# Nanobody swaps against a Verrucomicrobiota DUF4404 family protein

Target: MRLSFIRELRQTMIQETIKQIESRIENSESLPPERRNELLGLLAKLQSETRELAKTHNDQAQSIVGFTQIATHEATRSQRDARLVKLASQGLRQSVEEFEASHPKLAQIVNTISTTLSNSGI

Starting nanobody, numbered sequentially: EVQLVESGGGLVQPGGSLRLSCAASGFTFNLGVMAWFRQAPGKEREGVSGISIILGTTYYADSVKGRFTISSDNAKNTVYLQMNSLRPEDTAVYYCARLELEPRSDTTFRFVMYWGKGTLVTVSS

A model of the two together, with the target as the first chain:
């Protein structure tokens, strides 16, 4: 199987996943508008940072966007489970721990998303 | 669970055309990233074409550029491959594929490729 074709699909899927998260937040009725706008701004920054990260750390970029998607899903469902939101948010923070020194902007964006999602509805 | 069902394969003469279809179901989000791969006898499976539904980006292997067109009908959850100007070297089993992001452990997510069963395309006089 040709690795360059599969690598291209993986890069594209990371961007696609972030767009799916943005759509979920845009259509959410459970988020206050100011929280929604804050999250959309953070997701735009995340898309830029993960596009660059995915060139050299594709597996870790997959985990970052995967935890963001699950945390967003749990934070925006009509019957929230705060335990699941907290668990997904913790996984998201852990996914960027190794990048705190080398990619401090990425780590700050992810930790801010995690905090914003954890505080939704508390 | 993701399910992919290909159709439209068959026998066609060189220079002819075929249209493959892939009906997809069982995913929680939009179609996302879908692709066609092919495997000729005695060869490795190779990428043919891909499409991102939300981004609108299409991809083609150099060997099929200008002859094959990937498209989708989102209302039907279906991806198509229009194959024109077919050559004997296009003879292969064509597989529909979907890239899905799944949890791998407590701490990781990874992309998983789901495959259809394939549809045979034979280009022969």
């Amino acid at each position: 199987m040709r690795l360059s074709f599969i690598r291209e699909l993986r890069q594209t899927m990371i961007q696609e996943t972030i767009k799916q998260i943005e759509s979920r937040i845009e259509n959410s009725e459970s988020l206050p508008p100011e929280r929604r706008n804050e999250l959309l701004g953070l997701l735009a920054k995340l898309q830029s940072e993960t596009r660059e990260l995915a060139k050299t750390h594709n597996d870790q970029a997959q985990s970052i966007v995967g935890f963001t998607q699950i945390a967003t899903h749990e934070a925006t469902r009509s019957q929230r489970d705060a335990r699941l939101v907290k668990l997904a948010s913790q996984g998201l923070r852990q996914s960027v721990e190794e990048f705190e020194a080398s990619h401090p902007k990425l780590a700050q964006i992810v930790n801010t998303i995690s905090t914003t999602l954890s505080n939704s509805g508390i | 669970e993701v399910q992919l069902v290909e159709s439209g394969g068959g026998l066609v003469q060189p220079g002819g055309s075929l249209r493959l279809s892939c009906a997809a179901s069982g995913f929680t989000f939009n179609l996302g990233v879908m692709a066609w791969f092919r495997q000729a006898p005695g060869k490795e499976r190779e990428g043919v074409s891909g499409i991102s539904i939300i981004l609108g980006t299409t991809y083609y292997a150099d060997s099929v550029k200008g002859r094959f067109t990937i498209s989708s009908d989102n209302a039907k959850n279906t991806v198509y491959l229009q194959m024109n100007s077919l050559r004997p070297e296009d003879t292969a089993v064509y597989y529909c594929a979907r890239l899905e992001l799944e949890p791998r452990s407590d701490t990781t997510f990874r992309f998983v490729m789901y495959w259809g069963k394939g549809t045979l395309v034979t280009v022969s006089s």

All structures and binding outcomes here come from computation, not experiment.

## I53R and F111Q

Binder Ile53 (CDR2) grazes target Glu16, while Phe111 (CDR3) nestles among target Arg10, Met13, Ile14 and Gln62. Predicted affinity decreases sharply. Arg53 adds little, and Gln111 makes hydrogen bonds but loses Ile14, suggesting that polar contacts cannot replace the ring.

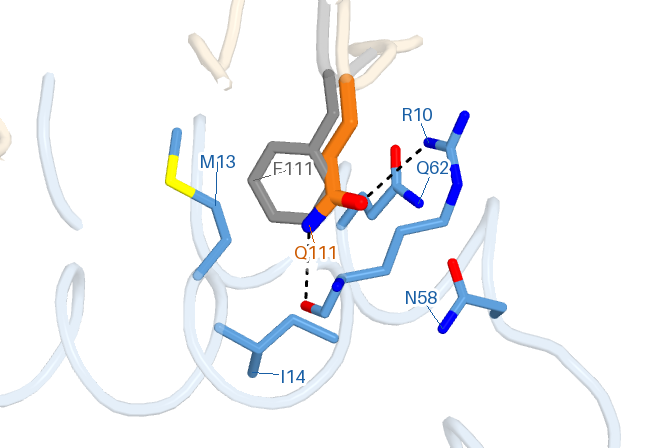
F111Q (old side chain gray, new orange) among target Arg10, Met13, Ile14 and Gln62 (blue). In every panel, a dashed line is a polar contact in that particular model; the text goes by what most predictions agree on, which may be fewer bonds.

## I54T and F109N

Binder Ile54 (CDR2) touches target Glu16, Lys19 and Gln20; Phe109 (CDR3) covers target Gly66, Phe67 and Ile70. The candidate ranks far lower. It cannot be placed reliably, so lost nonpolar packing is only a guess at the cause.

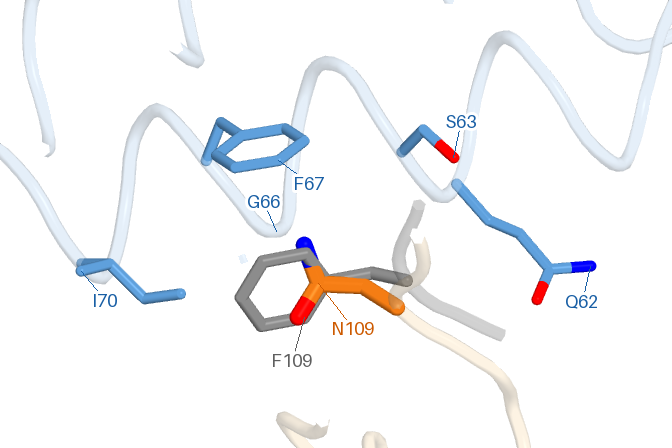
F109N beside target Gly66, Phe67 and Ile70.

## A35V and R110T

Binder Ala35 (CDR1) skims target Phe5 and Leu9, and Arg110 (CDR3) salt-bridges target Asp59 and hydrogen-bonds to Ser63. The pair is predicted to diminish binding greatly. Val35 meets both neighbors more fully, but Thr110 gives up arginine's bonds, probably the greater cost.

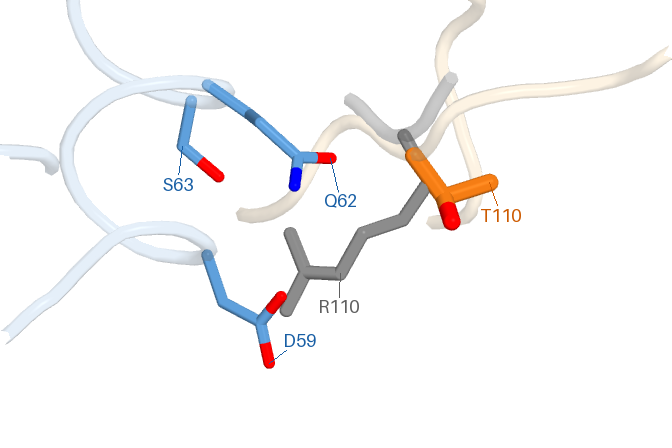
R110T near target Asp59, Gln62 and Ser63.

## S52G and L55I

In CDR2, Ser52 hydrogen-bonds to target Glu16 and Leu55 rests on target Gln15 and Lys19. These swaps are predicted to be neutral and are not kept. Gly52 loses the bond while Ile55 adds packing against Glu16, which may compensate.

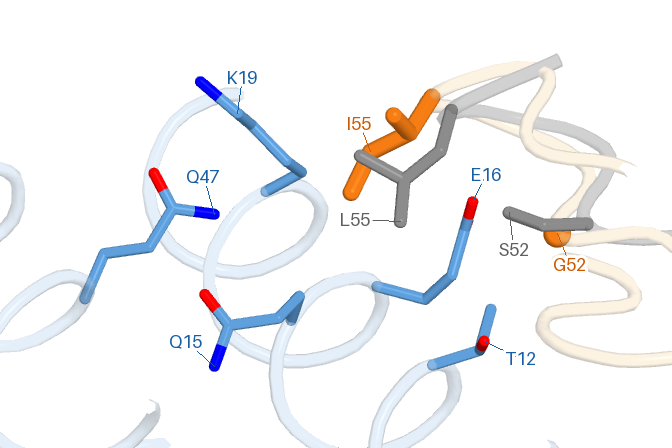
S52G and L55I with target Thr12, Gln15, Glu16 and Lys19.

## G32N and Y59H

Binder Gly32 (CDR1) hardly reaches target Glu16 and Gln20; Tyr59 (CDR2) lies against target Glu8 and Thr12. Predicted affinity is essentially unchanged, and the starting nanobody remains the working design. His59 retains just a hydrogen bond to Thr12, but Asn32 touches target Met13 and bonds to Gln20, perhaps an even trade.

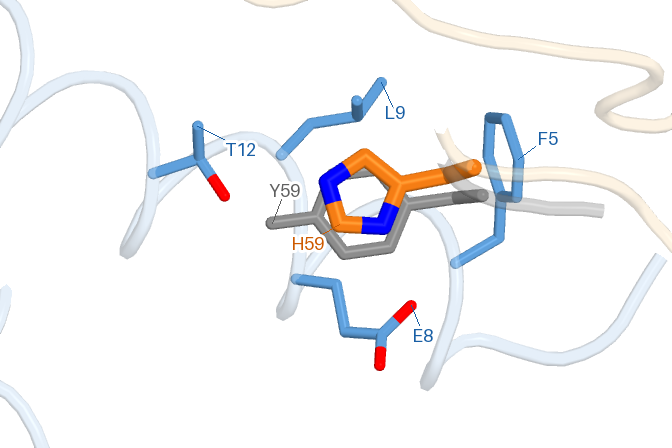
Y59H near target Glu8 and Thr12.

## S52N and L101N

Binder Ser52 bonds to target Glu16, and Leu101 (CDR3) sits against target Gln62, Val65 and Gly66. This candidate is a far poorer predicted binder. No dependable structure emerges, though asparagine may be too polar for leucine's site.

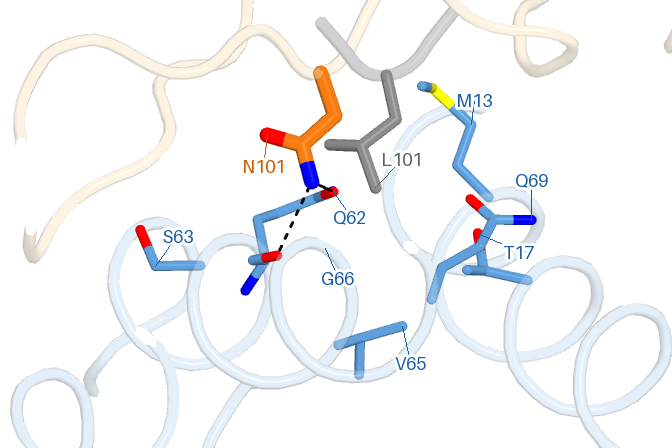
L101N beside target Gln62, Val65 and Gly66.

## I54L and L55F

Binder Ile54 and Leu55 together cover target Gln15, Glu16, Lys19 and Gln20. Predicted affinity decreases. Leu54 holds only Glu16, while Phe55 loses Gln15 and its backbone bond to Glu16. Shape apparently matters here as well as hydrophobicity.

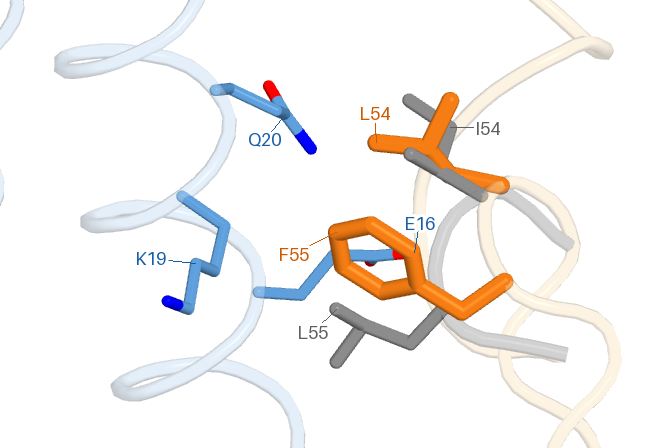
I54L and L55F by target Glu16, Lys19 and Gln20, with the old binder overlaid on the new pose.

## I53S and L99M

Binder Ile53 only brushes target Glu16, whereas Leu99 (CDR3) contacts target Leu9, Arg10 and Met13. The swaps are predicted to boost binding, and both enter the working design. Ser53 hydrogen-bonds to Glu16 through its backbone and hydroxyl, and Met99 keeps leucine's partners. Either the new bonds or methionine's flexibility could explain the gain.

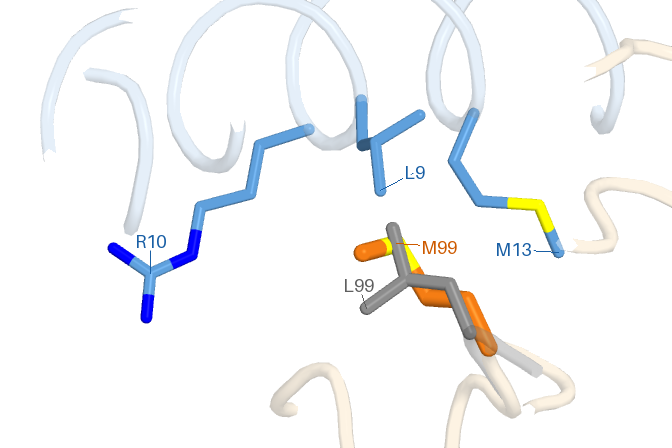
L99M against target Leu9, Arg10 and Met13.

## L101F and R110K

Binder Leu101 meets target Gln62, Val65 and Gly66; Arg110 hydrogen-bonds to target Asp59 and Ser63. The combination is predicted to be strongly deleterious. Phe101 additionally reaches target Met13 and Thr17, and Lys110 salt-bridges Asp59 but lacks arginine's hydrogen bonds. That loss, or crowding by the ring, may be responsible.

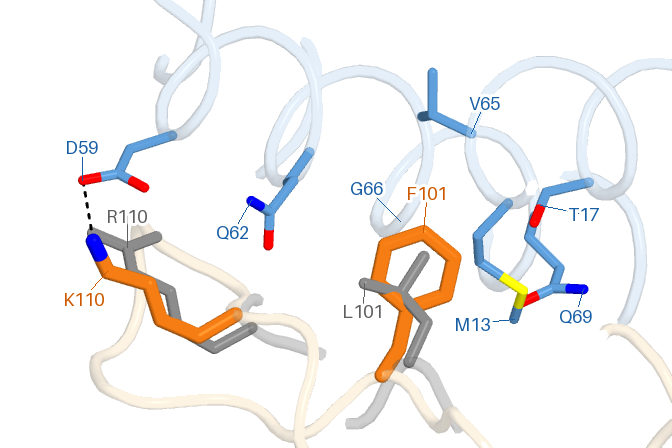
L101F and R110K with target Met13, Thr17, Asp59 and Gln62.

## A35G and Y59W

Binder Ala35 lies just within reach of target Leu9, and Tyr59 touches target Glu8 and hydrogen-bonds to Thr12. Predicted affinity decreases steeply. Gly35 has no stable contact, and Trp59 shifts toward target Phe5 and Leu9 without bonding to Thr12. Binder Ser53 also releases target Glu16, so lost hydrogen bonds plausibly contribute.

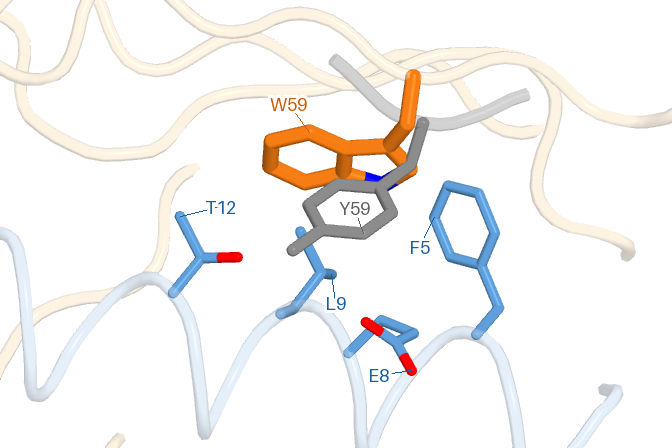
Y59W among target Phe5, Glu8, Leu9 and Thr12.

## F29Q and F109H

Binder Phe29 (CDR1) leans on target Gln69, and Phe109 on target Gly66, Phe67 and Ile70. The result ranks far below the working design. Gln29 leaves Gln69, and binder Ser53 loses its bonds to target Glu16. His109 preserves the old contacts, although its polar ring may suit that nonpolar patch less.

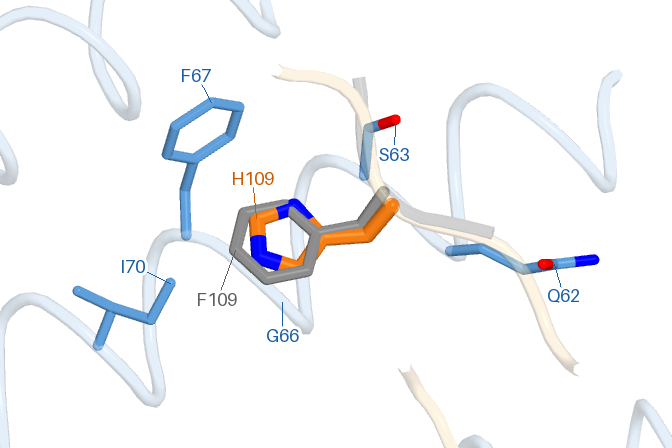
F109H facing target Gly66, Phe67 and Ile70.

## G32Q and A35M

In CDR1, Gly32 grazes target Glu16 and Gln20, and Ala35 grazes target Leu9. Enlarging both is predicted to diminish binding severely. Gln32 engages target Met13 and Gln20 and Met35 presses on Leu9, yet binder Val33 loses target Thr12 and Glu16. The bulk may displace the loop.

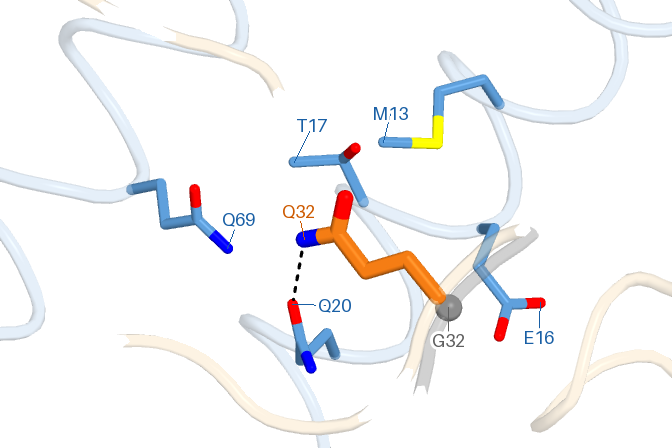
G32Q near target Met13, Glu16 and Gln20.

## S52H and I54D

Binder Ser52 now only skims target Thr12 and Glu16, while Ile54 spans target Glu16, Lys19 and Gln20. The candidate is a much poorer predicted binder. His52 contacts Glu16 and Gln20, but Asp54 holds Gln20 alone, possibly because Glu16 repels its negative charge.

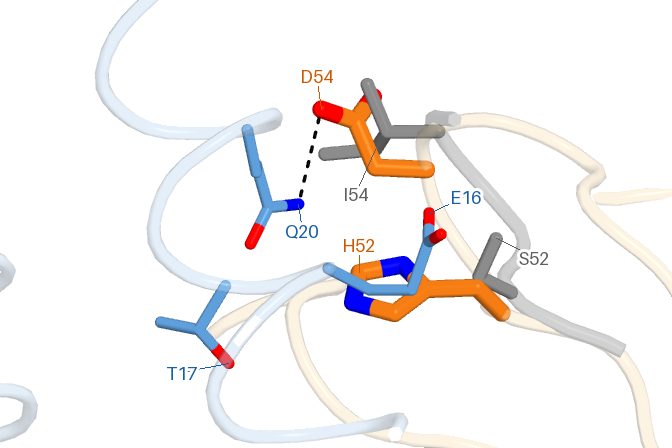
S52H and I54D by target Glu16, Thr17 and Gln20, with the old binder overlaid on the new pose.

## Y59A and R110L

Binder Tyr59 hydrogen-bonds to target Thr12, and Arg110 to target Asp59 and Ser63. This candidate ranks lower. Ala59 and Leu110 scarcely meet the target, presumably lacking the reach and polar groups those bonds require.

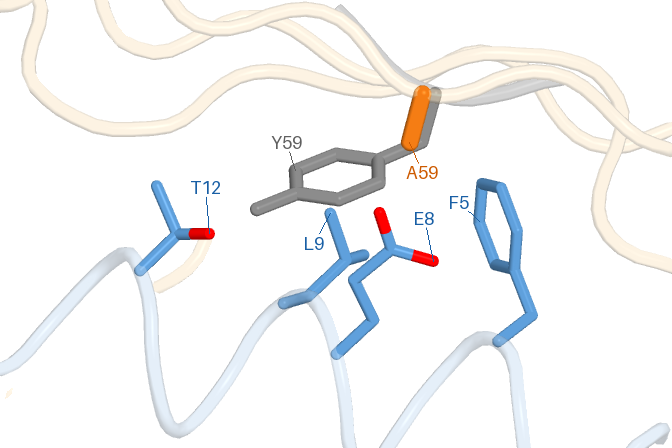
Y59A opposite target Phe5, Glu8 and Thr12.

## L101T and F109T

Binder Leu101 and Phe109 line the target helix from Gln62 to Ile70. A large decrease in predicted affinity follows the swaps. Thr101 makes only glancing contacts and Thr109 retains just target Gly66, suggesting that threonine is too short for these sites.

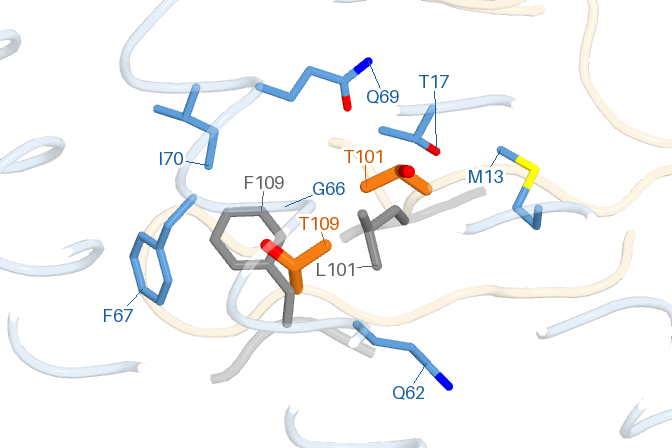
L101T and F109T along target Gln62, Gly66, Phe67 and Ile70.

## L31T and D106S

Binder Leu31 (CDR1) has no consistent partner, and Asp106 (CDR3) brushes target Phe67. Predicted affinity increases, so the working design takes both swaps. Thr31 settles against target Glu16 and Gln20 while Ser106 stays peripheral. The new packing may outweigh losses such as binder Ser53's side-chain bond, although removing aspartate's charge could also help.

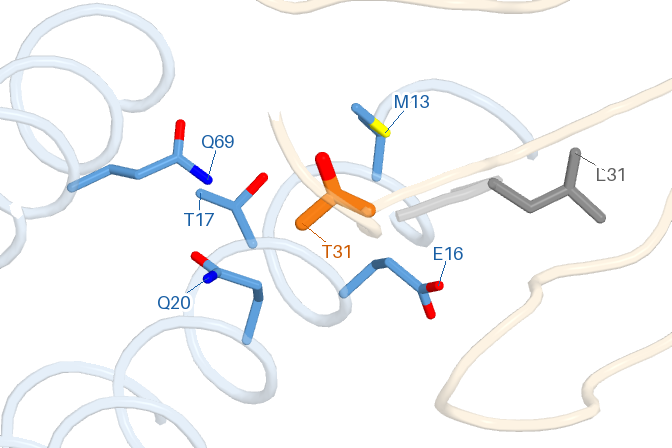
L31T near target Glu16 and Gln20, with the old binder overlaid on the new pose.

## L101H and F109H

Binder Leu101 covers target Gln62, Val65 and Gly66; Phe109 covers target Gly66, Phe67 and Ile70. Two histidines are predicted to be highly deleterious. His101 moves to target Met13 and Thr17, and His109 to Gln62 and Ser63, likely leaving the nonpolar patch poorly covered.

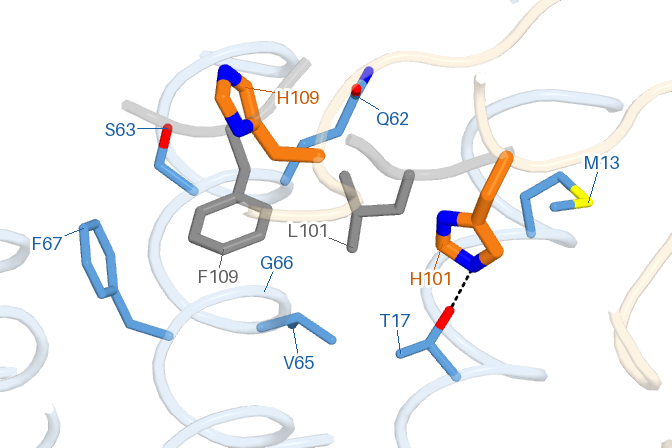
L101H and F109H with target Met13, Thr17, Gln62 and Ser63.

## G50V and L101Q

Binder Gly50 (CDR2) lightly touches target Phe5 and Leu9, and Leu101 rests on target Gln62, Val65 and Gly66. The pair ranks much lower. Val50 fills in against Phe5 and Leu9, but Gln101 trades Val65 and Gly66 for target Met13, and binder Phe29 loses target Gln69 and His73. A looser fit along that helix is a plausible cause.

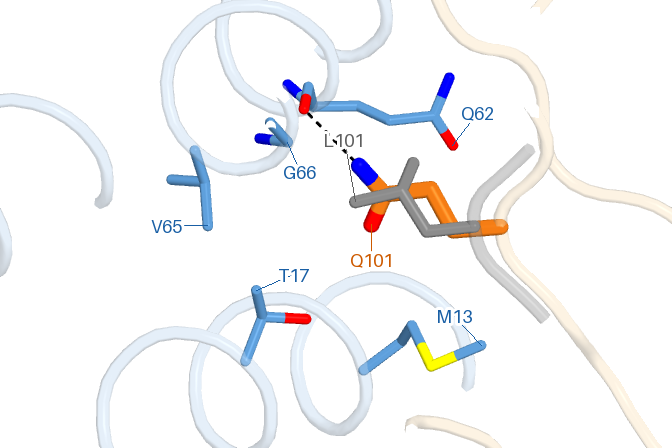
L101Q among target Met13, Gln62, Val65 and Gly66.

## L31T, I53S, L99M and D106S together

The best design carries these four swaps and ranks far higher than the start, with a confidently modelled interface.

Final sequence: EVQLVESGGGLVQPGGSLRLSCAASGFTFNTGVMAWFRQAPGKEREGVSGISSILGTTYYADSVKGRFTISSDNAKNTVYLQMNSLRPEDTAVYYCARMELEPRSSTTFRFVMYWGKGTLVTVSS

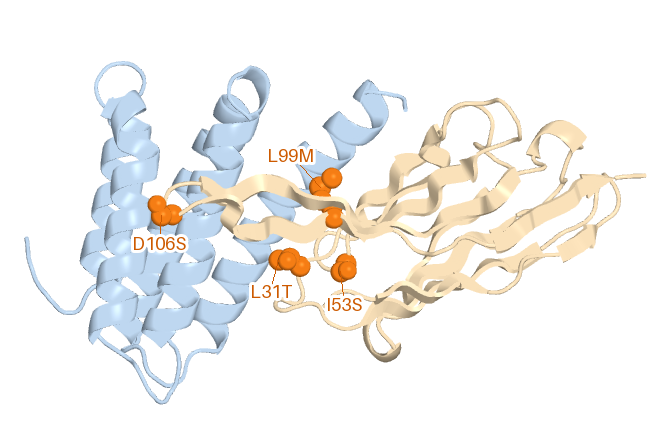
The final complex, with the target pale blue, the binder pale orange and swapped side chains as orange spheres.

## What the predictions favor

In CDR3, the predictions favor hydrophobic side chains: Met99 and Phe111 around target Arg10 and Met13, Leu101 on target Val65 and Gly66, and Phe109 over target Phe67 and Ile70. Binder Arg110 supplies charge and hydrogen bonds for target Asp59 and Ser63.

Target Glu16 is best met by backbone hydrogen bonds from binder positions 53 to 55, with aliphatic side chains at 54 and 55 and small polar ones at 31 and 53. Binder Tyr59 bonds to target Thr12, and Phe29 covers target Gln69 and His73. Binder Val33, Phe37, Glu44 and Trp115 contact the target's N-terminal stretch but are untested.

Because all swaps come in pairs, individual effects remain inferences. The patterns to avoid are polar replacements for CDR3 hydrophobics, loss of binder Arg110, an acid beside target Glu16, and bulky residues at binder positions 32 and 35 together. Extra contacts alone do not ensure higher predicted affinity.